Antibody substitutions against FlaF

The target is the flagellar biosynthesis regulatory protein FlaF from Pseudomonadota.

Target sequence: MMQGANAYAKVARSALSPREAEAAVLLKAAGRLQAFSGQELSSSAGLNEALMFNQKVWTILAGAVADPTNPLPDEIRQNVTNIAVYVFRTIIDVMIEPSARKLDALVSLNHHLAAGLQGSPVPSAS

Starting antibody Fv, with heavy (H:) and light (L:) chains each numbered sequentially: VH: QVQLQESGPGLVKPSQTLSLTCSFSGFSLSNYGYVVGWIRQPSGKGLEWLAHITASGRTIYNPSLKSRLTISKDTSKNQVSLKITSVTAADTAVYFCARSDVVDGIIDSWGQGTLVTVSS VL: DIQMTQSTSSLSASVGDRVTITCRASQSIDNYLNWYQQKPGKAVKLLIYWASNLQSGVPSRFSGSGSGTDYTLTISSLQQEDFATYFCQQVESNSLTFGQGTKLEIK

Predicted structure:
């Protein structure tokens, strides 16, 4: 039925930190979009469902960083907001006219944000 | 194509430690959206979940077996291992390695299983 | 732990039959229930997740329903390839538990 805030199984919620859970959802959205990469792109219900899922994920993220009580630095919050605007526009553009370059850009943005949510380099293993 | 393959000793004597390895391909456990775990099935019986391990190395164990289980991973080798200490005949089962999508809470890929028999 | 009960361990049916397999949880699991198909020599296959969602690639003759503690897998018109063992699994809690399975056999 609905896949909103209750999309996670309870195992995932107890096994993952909030940032890991956010990264997992971003990577799932990227994976769904990437399934259409390497094919001749055309509009389809499957592609549109993957784009709408990614839109939902970014809507939640944009809402979270818009909250003034969010502990992230203001610069980071603004950067995420600016990226979200680009993502929302690009989703609409791909729905109207499928583009491999724009689809790959969406996938890349999700991977970069997911990696950033997991954080800093791990130099302690040095 | 996601594939998981179990390997194990086949036969283990009582009181010894059972060691199993899962080798997988088509995904990486560096992806926080997946966990890899172990499920077993004694002959003619149901499935019993044993453990999962996450991309960050967090472990989750079946509480009834937790004192005897250790799950670990080697992300660079795409391997997950399970050890069960102090085995008895009750540990005789087919052991499956499986990948779960943690966002949806589903086991979306299973290995074919490996039989382990505990016999004196 | 949440116990999962499949009251029927074995069920005989013919090709074309409508088959219903039931699963009961010891407490409410809020539709966090999956169905799997197991055939000898084959990898276990997910059919239904979250009580009623059909997994991609699964034939539409499979459907799931239920709520609270009582759940049902239905095969609307049994095919030759559907003879297998079917397991339910709850995913409401961290201690994942499975039903004991229902073996569907040719009559």

All structures and binding outcomes described here are computer predictions rather than measurements.

The starting design, which is the first parent sequence, has no reliable placement on FlaF, so its contacts are unknown. What happens on changing H:isoleucine 60 to leucine in CDR-H2 and H:glycine 105 to tyrosine in CDR-H3?

Prediction: Computed binding goes down, and the parent sequence stays. Placement remains uncertain. Replacing glycine may restrict the loop's shape, but no contacts establish a cause.

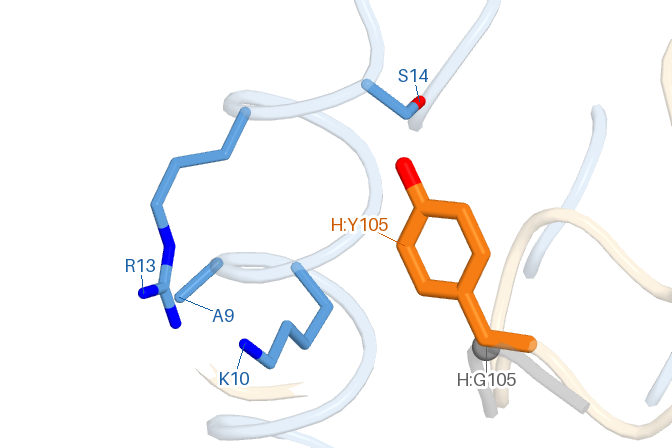
H:glycine 105 to tyrosine, with the old side chain gray, the new one orange, and target Ala9, Lys10, Arg13 and Ser14 blue. Dashes in these pictures mark polar contacts in a single prediction; a bond that most other predictions lack is treated as absent in the text.

What follows from changing H:asparagine 31 to valine in CDR-H1 and H:valine 103 to tyrosine in CDR-H3?

Prediction: This pair lowers computed binding and is dropped. One loop loses a polar amide and the other gains a large ring, with no dependable binding position emerging.

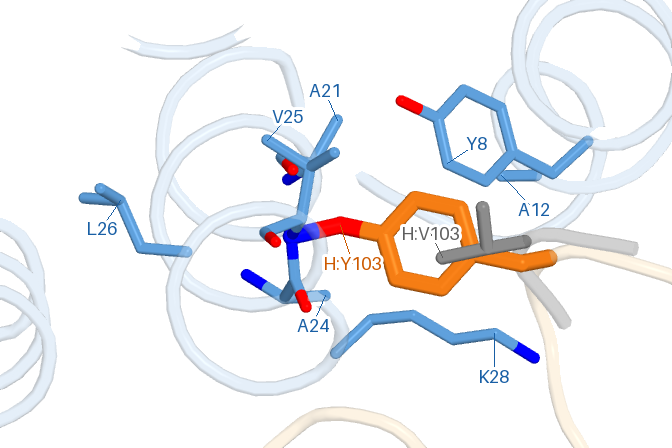
H:valine 103 to tyrosine, with target Tyr8, Ala24, Val25 and Lys28.

How does CDR-H1 respond to changing H:asparagine 31 to threonine and H:tyrosine 32 to phenylalanine?

Prediction: Computed binding goes down, so neither is kept. The substitutions preserve polarity at the first site and a ring at the second, and the complex is too uncertain to explain the loss.

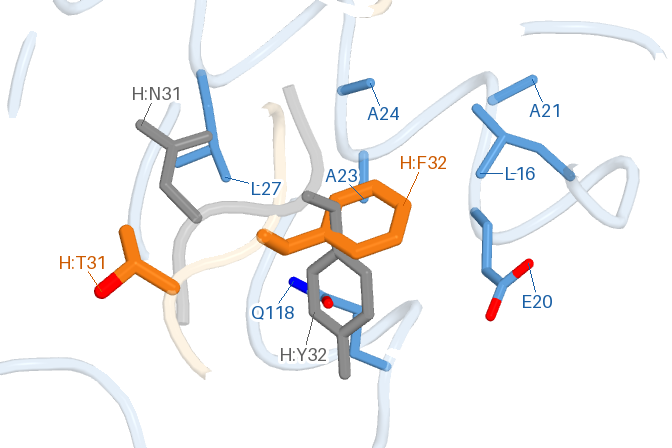
H:asparagine 31 to threonine and H:tyrosine 32 to phenylalanine, with target Glu20, Ala24, Leu27 and Gln118.

What if the variant changes H:tyrosine 32 to threonine and, in CDR-H3, H:aspartate 101 to glutamate?

Prediction: The parent sequence stays, as computed binding goes down. Removing the ring while lengthening the acidic side chain leaves the antibody's position unresolved.

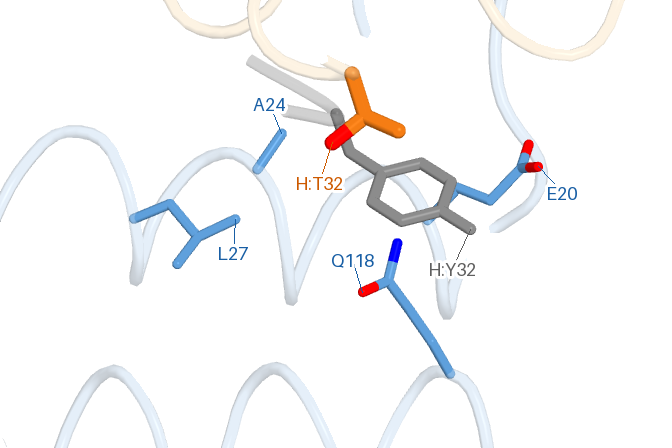
H:tyrosine 32 to threonine, with target Glu20, Ala24, Leu27 and Gln118.

How does H:valine 103 to tyrosine fare alongside L:tryptophan 50 to tyrosine in CDR-L2?

Prediction: Computed binding goes down, without a trustworthy placement, and the variant is dropped. H:Tyr103 has now lost with different partners, suggesting that a large ring may not suit this site.

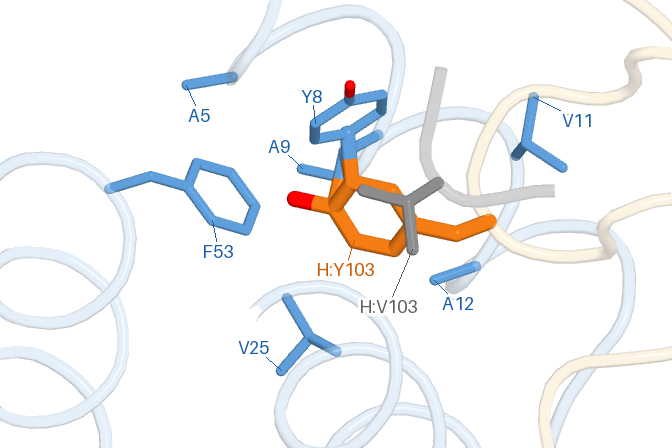
H:valine 103 to tyrosine, with target Tyr8, Ala12, Val25 and Phe53.

Within CDR-L2, what comes of changing L:tryptophan 50 to serine and L:asparagine 53 to tyrosine?

Prediction: Computed binding falls, and the parent sequence stands. The pair moves aromatic bulk along the loop, but no reliable contacts show why that is unfavorable.

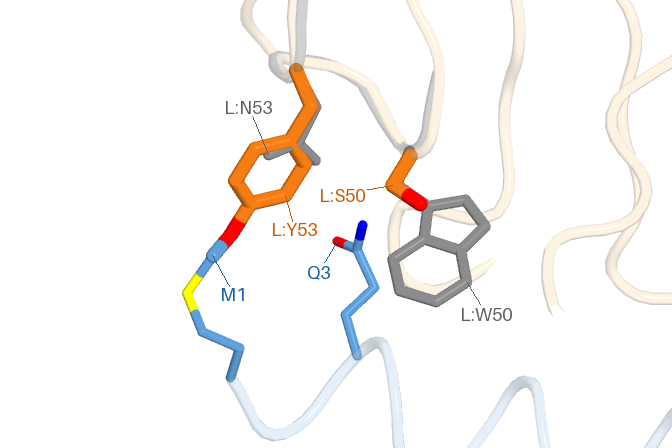
L:tryptophan 50 to serine and L:asparagine 53 to tyrosine, with target Met1 and Gln3 and the parent overlaid on the variant's pose.

What is the effect of pairing H:tyrosine 32 to phenylalanine with H:isoleucine 106 to alanine in CDR-H3?

Prediction: Neither is carried forward, because computed binding goes down. Trimming a hydroxyl from one loop and hydrophobic bulk from another produces no clear binding arrangement.

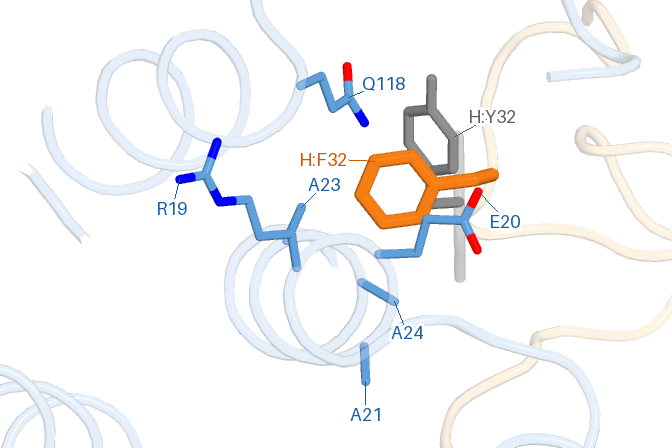
H:tyrosine 32 to phenylalanine, with target Glu20, Ala23, Ala24 and Gln118.

What happens on changing H:arginine 58 to leucine in CDR-H2 and H:aspartate 101 to tryptophan?

Prediction: Computed binding goes down, and both charged residues stay. The variant has no settled position on FlaF, so extra hydrophobic surface alone appears insufficient.

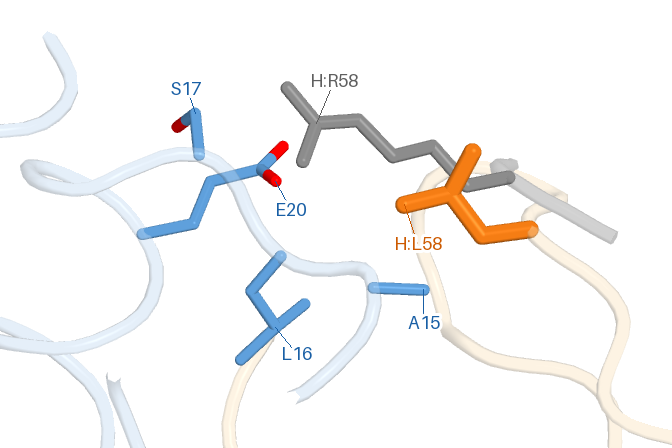
H:arginine 58 to leucine, with target Ala15, Leu16, Ser17 and Glu20.

How does a variant fare with H:aspartate 104 to phenylalanine in CDR-H3 and L:tyrosine 32 to phenylalanine in CDR-L1?

Prediction: Its computed binding goes down, and it is set aside. Both substitutions remove polar groups, though the uncertain structure cannot show whether either group matters.

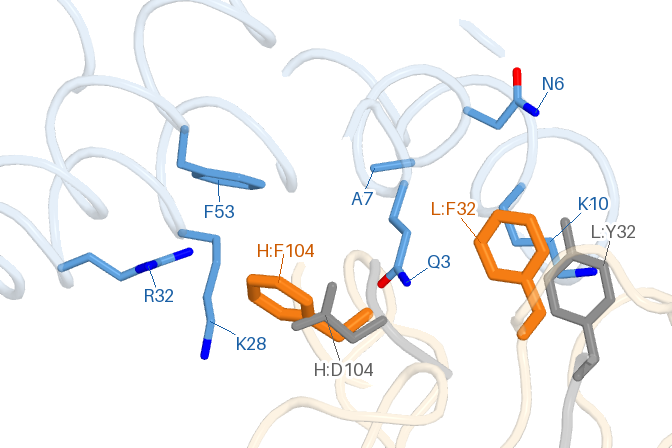
H:aspartate 104 to phenylalanine and L:tyrosine 32 to phenylalanine, with target Asn6, Ala7, Lys28 and Arg32.

What results from changing H:serine 56 to threonine in CDR-H2 and H:glycine 105 to arginine?

Prediction: Computed binding drops, leaving the parent sequence in place. Both replacements of H:Gly105 accompany losses, which could reflect a need for flexibility, but neither is tested alone or yields dependable contacts.

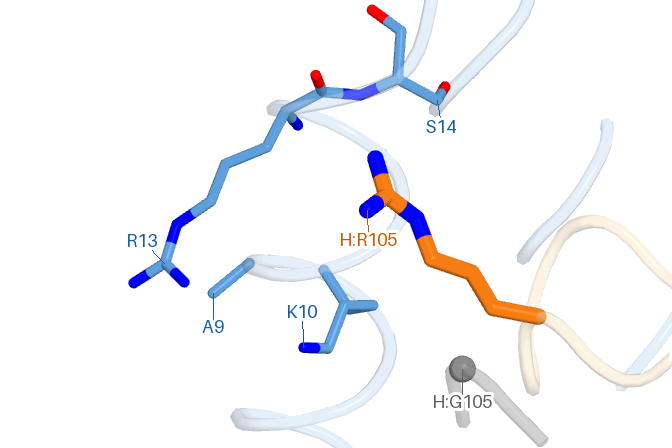
H:glycine 105 to arginine, with target Ala9, Lys10, Arg13 and Ser14.

What follows from changing H:tyrosine 32 to valine and its CDR-H1 neighbor H:glycine 33 to leucine?

Prediction: Computed binding goes up sharply, and this variant becomes the parent sequence. The antibody now takes a defined position. H:Val32 rests against target Ala23, Ala24 and Gln118, while H:Leu33 lies against target Leu27 and Lys28, all in helices.

Compact valine plausibly fits the shallow surface left by the alanines, and leucine offers a nonpolar side chain, absent in glycine, to the target's leucine and the hydrocarbon stem of its lysine. Earlier variants with phenylalanine or valine-sized threonine at H:32 lose ground, so shrinking that residue is probably not the whole explanation. The gain belongs to the pair.

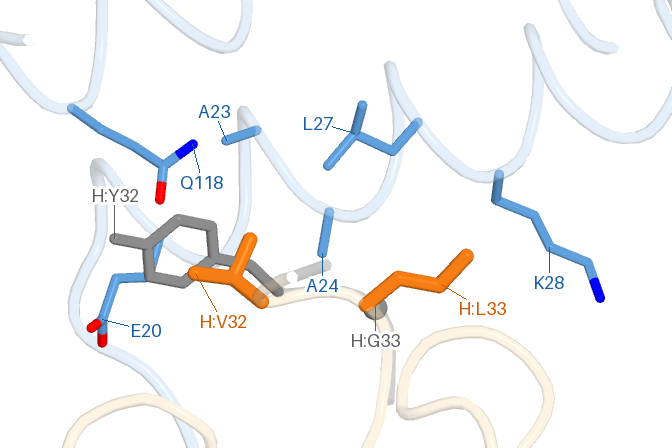
H:tyrosine 32 to valine and H:glycine 33 to leucine, with target Ala23, Ala24, Leu27, Lys28 and Gln118.

In this parent sequence, H:Asp101 lies against target Lys28 and forms a salt bridge with it, while H:Val103 touches target Ala24, Val25 and Lys28. What happens on changing H:aspartate 101 to isoleucine and H:valine 103 to alanine?

Prediction: Computed binding goes down steeply, and the variant is dropped. Its placement is no longer reliable. Isoleucine cannot pair with the lysine's charge and alanine covers less of the helix, so either loss, or both, could be responsible.

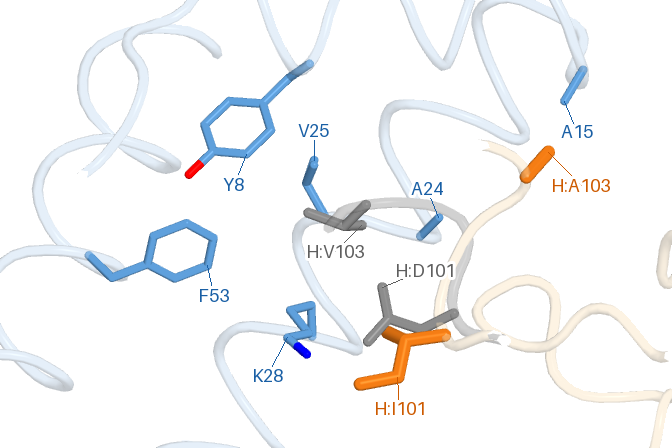
H:aspartate 101 to isoleucine and H:valine 103 to alanine, overlaid on the parent's pose, with target Ala24, Val25 and Lys28.

H:Asp101 pairs with target Lys28, whereas L:Tyr32 only grazes target Gln3 and Ala7. What comes of changing H:aspartate 101 to tryptophan and L:tyrosine 32 to arginine?

Prediction: There is a large fall in computed binding, and the parent sequence stays. No dependable contacts remain. Trading the salt bridge for a bulky ring is a likely cause, although the new arginine may contribute.

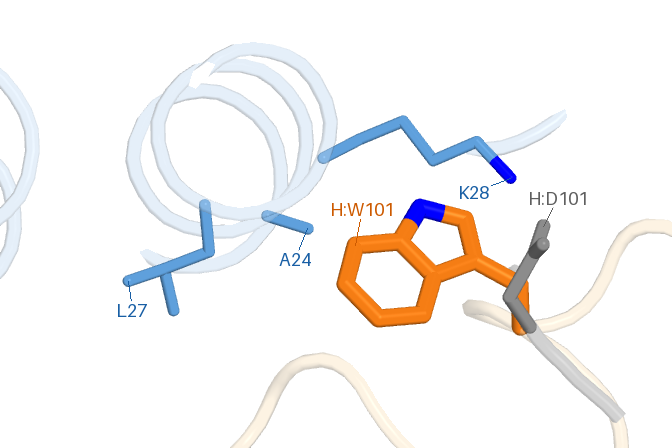
H:aspartate 101 to tryptophan, overlaid on the parent's pose, with target Ala24, Leu27 and Lys28.

H:Asp104 also forms a salt bridge with target Lys28, while L:Asn31 in CDR-L1 has no consistent target contact. What if the variant changes H:aspartate 104 to tryptophan and L:asparagine 31 to leucine?

Prediction: Computed binding goes far down, and neither substitution is kept. The placement becomes uncertain even with H:Asp101 present. This suggests that the lysine is best met by both acids, though the light-chain substitution cannot be ruled out as a cause.

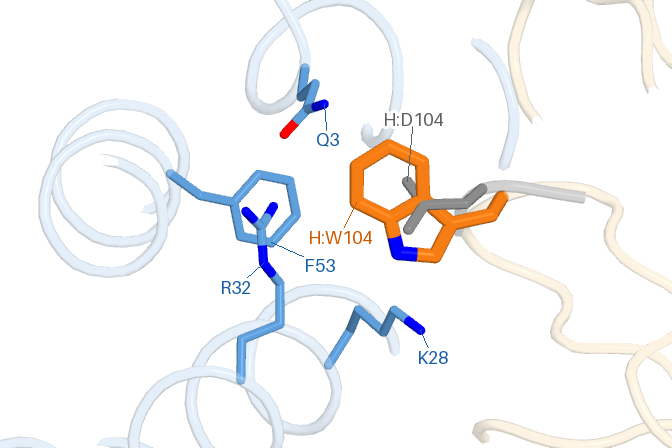
H:aspartate 104 to tryptophan, with target Gln3, Lys28, Arg32 and Phe53.

H:Val103 sits against target Ala24, Val25 and Lys28, and L:Ser95 in CDR-L3 makes no lasting contact with FlaF. What results from changing H:valine 103 to isoleucine and L:serine 95 to histidine?

Prediction: Computed binding goes up, making this the parent sequence. H:Ile103 keeps valine's contacts, and its backbone hydrogen-bonds to target Arg13. L:His95 finds no steady partner on the target.

The antibody also shifts. H:His52 now touches and hydrogen-bonds to target Tyr8, and H:Thr54 meets target Ala12. In exchange, H:Val32 leaves target Ala23, H:Val102 leaves target Leu16, and H:Ser56 loses its hydrogen bond to target Glu20. The slightly longer branched side chain may seat the loop better, but its effect cannot be separated from that of the histidine.

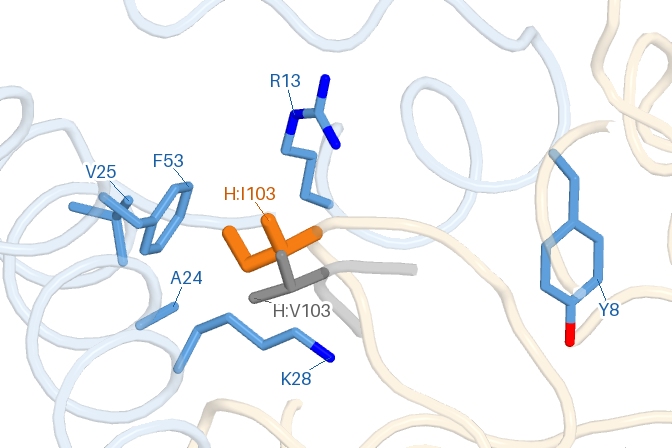
H:valine 103 to isoleucine, with target Tyr8, Arg13, Ala24, Val25 and Lys28.

The best design overall carries H:Val32, H:Leu33, H:Ile103 and L:His95. Its computed binding is far above that of the start, and its interface is predicted with moderate confidence.

Final sequence: VH: QVQLQESGPGLVKPSQTLSLTCSFSGFSLSNVLYVVGWIRQPSGKGLEWLAHITASGRTIYNPSLKSRLTISKDTSKNQVSLKITSVTAADTAVYFCARSDVIDGIIDSWGQGTLVTVSS VL: DIQMTQSTSSLSASVGDRVTITCRASQSIDNYLNWYQQKPGKAVKLLIYWASNLQSGVPSRFSGSGSGTDYTLTISSLQQEDFATYFCQQVESNHLTFGQGTKLEIK

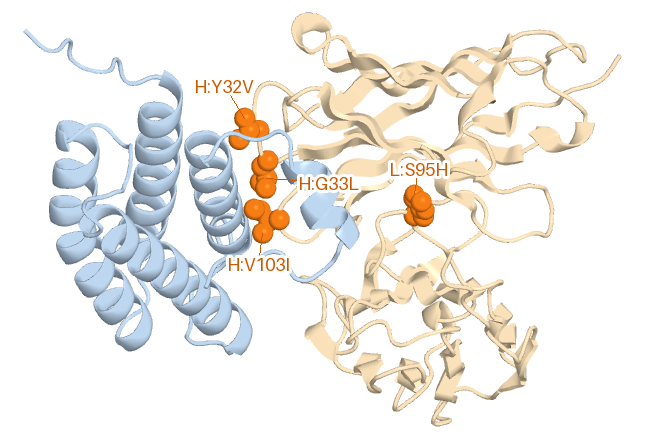
The whole final complex, with FlaF pale blue, the antibody pale orange, and side chains that differ from the start as orange spheres.

On FlaF's helical surface, the predictions favor branched nonpolar side chains: H:Val32 against target Ala24 and Gln118, H:Leu33 against target Leu27 and Lys28, and H:Ile103 against target Ala24, Val25 and Lys28. They also favor short acids, H:Asp101 and H:Asp104, to complement that lysine.

Nearer the target's amino terminus, the modelled interface mixes packing with hydrogen bonds. H:His52 and L:Leu96 meet target Tyr8, while H:Arg58, H:Ile60 and L:Asn94 gather around target Val11. H:Thr54 and H:Val102 touch target Ala12, and L:Tyr32 touches target Asn6 and Ala5. The CDR-H3 backbone bonds to target Asn6 and Arg13, and that of L:Glu92 to target Ala7, so loop shape probably matters too.

The predictions disfavor replacing either aspartate, putting tyrosine or alanine at H:103 and, more tentatively, placing a large residue at H:105. Each of these preferences is inferred from paired substitutions.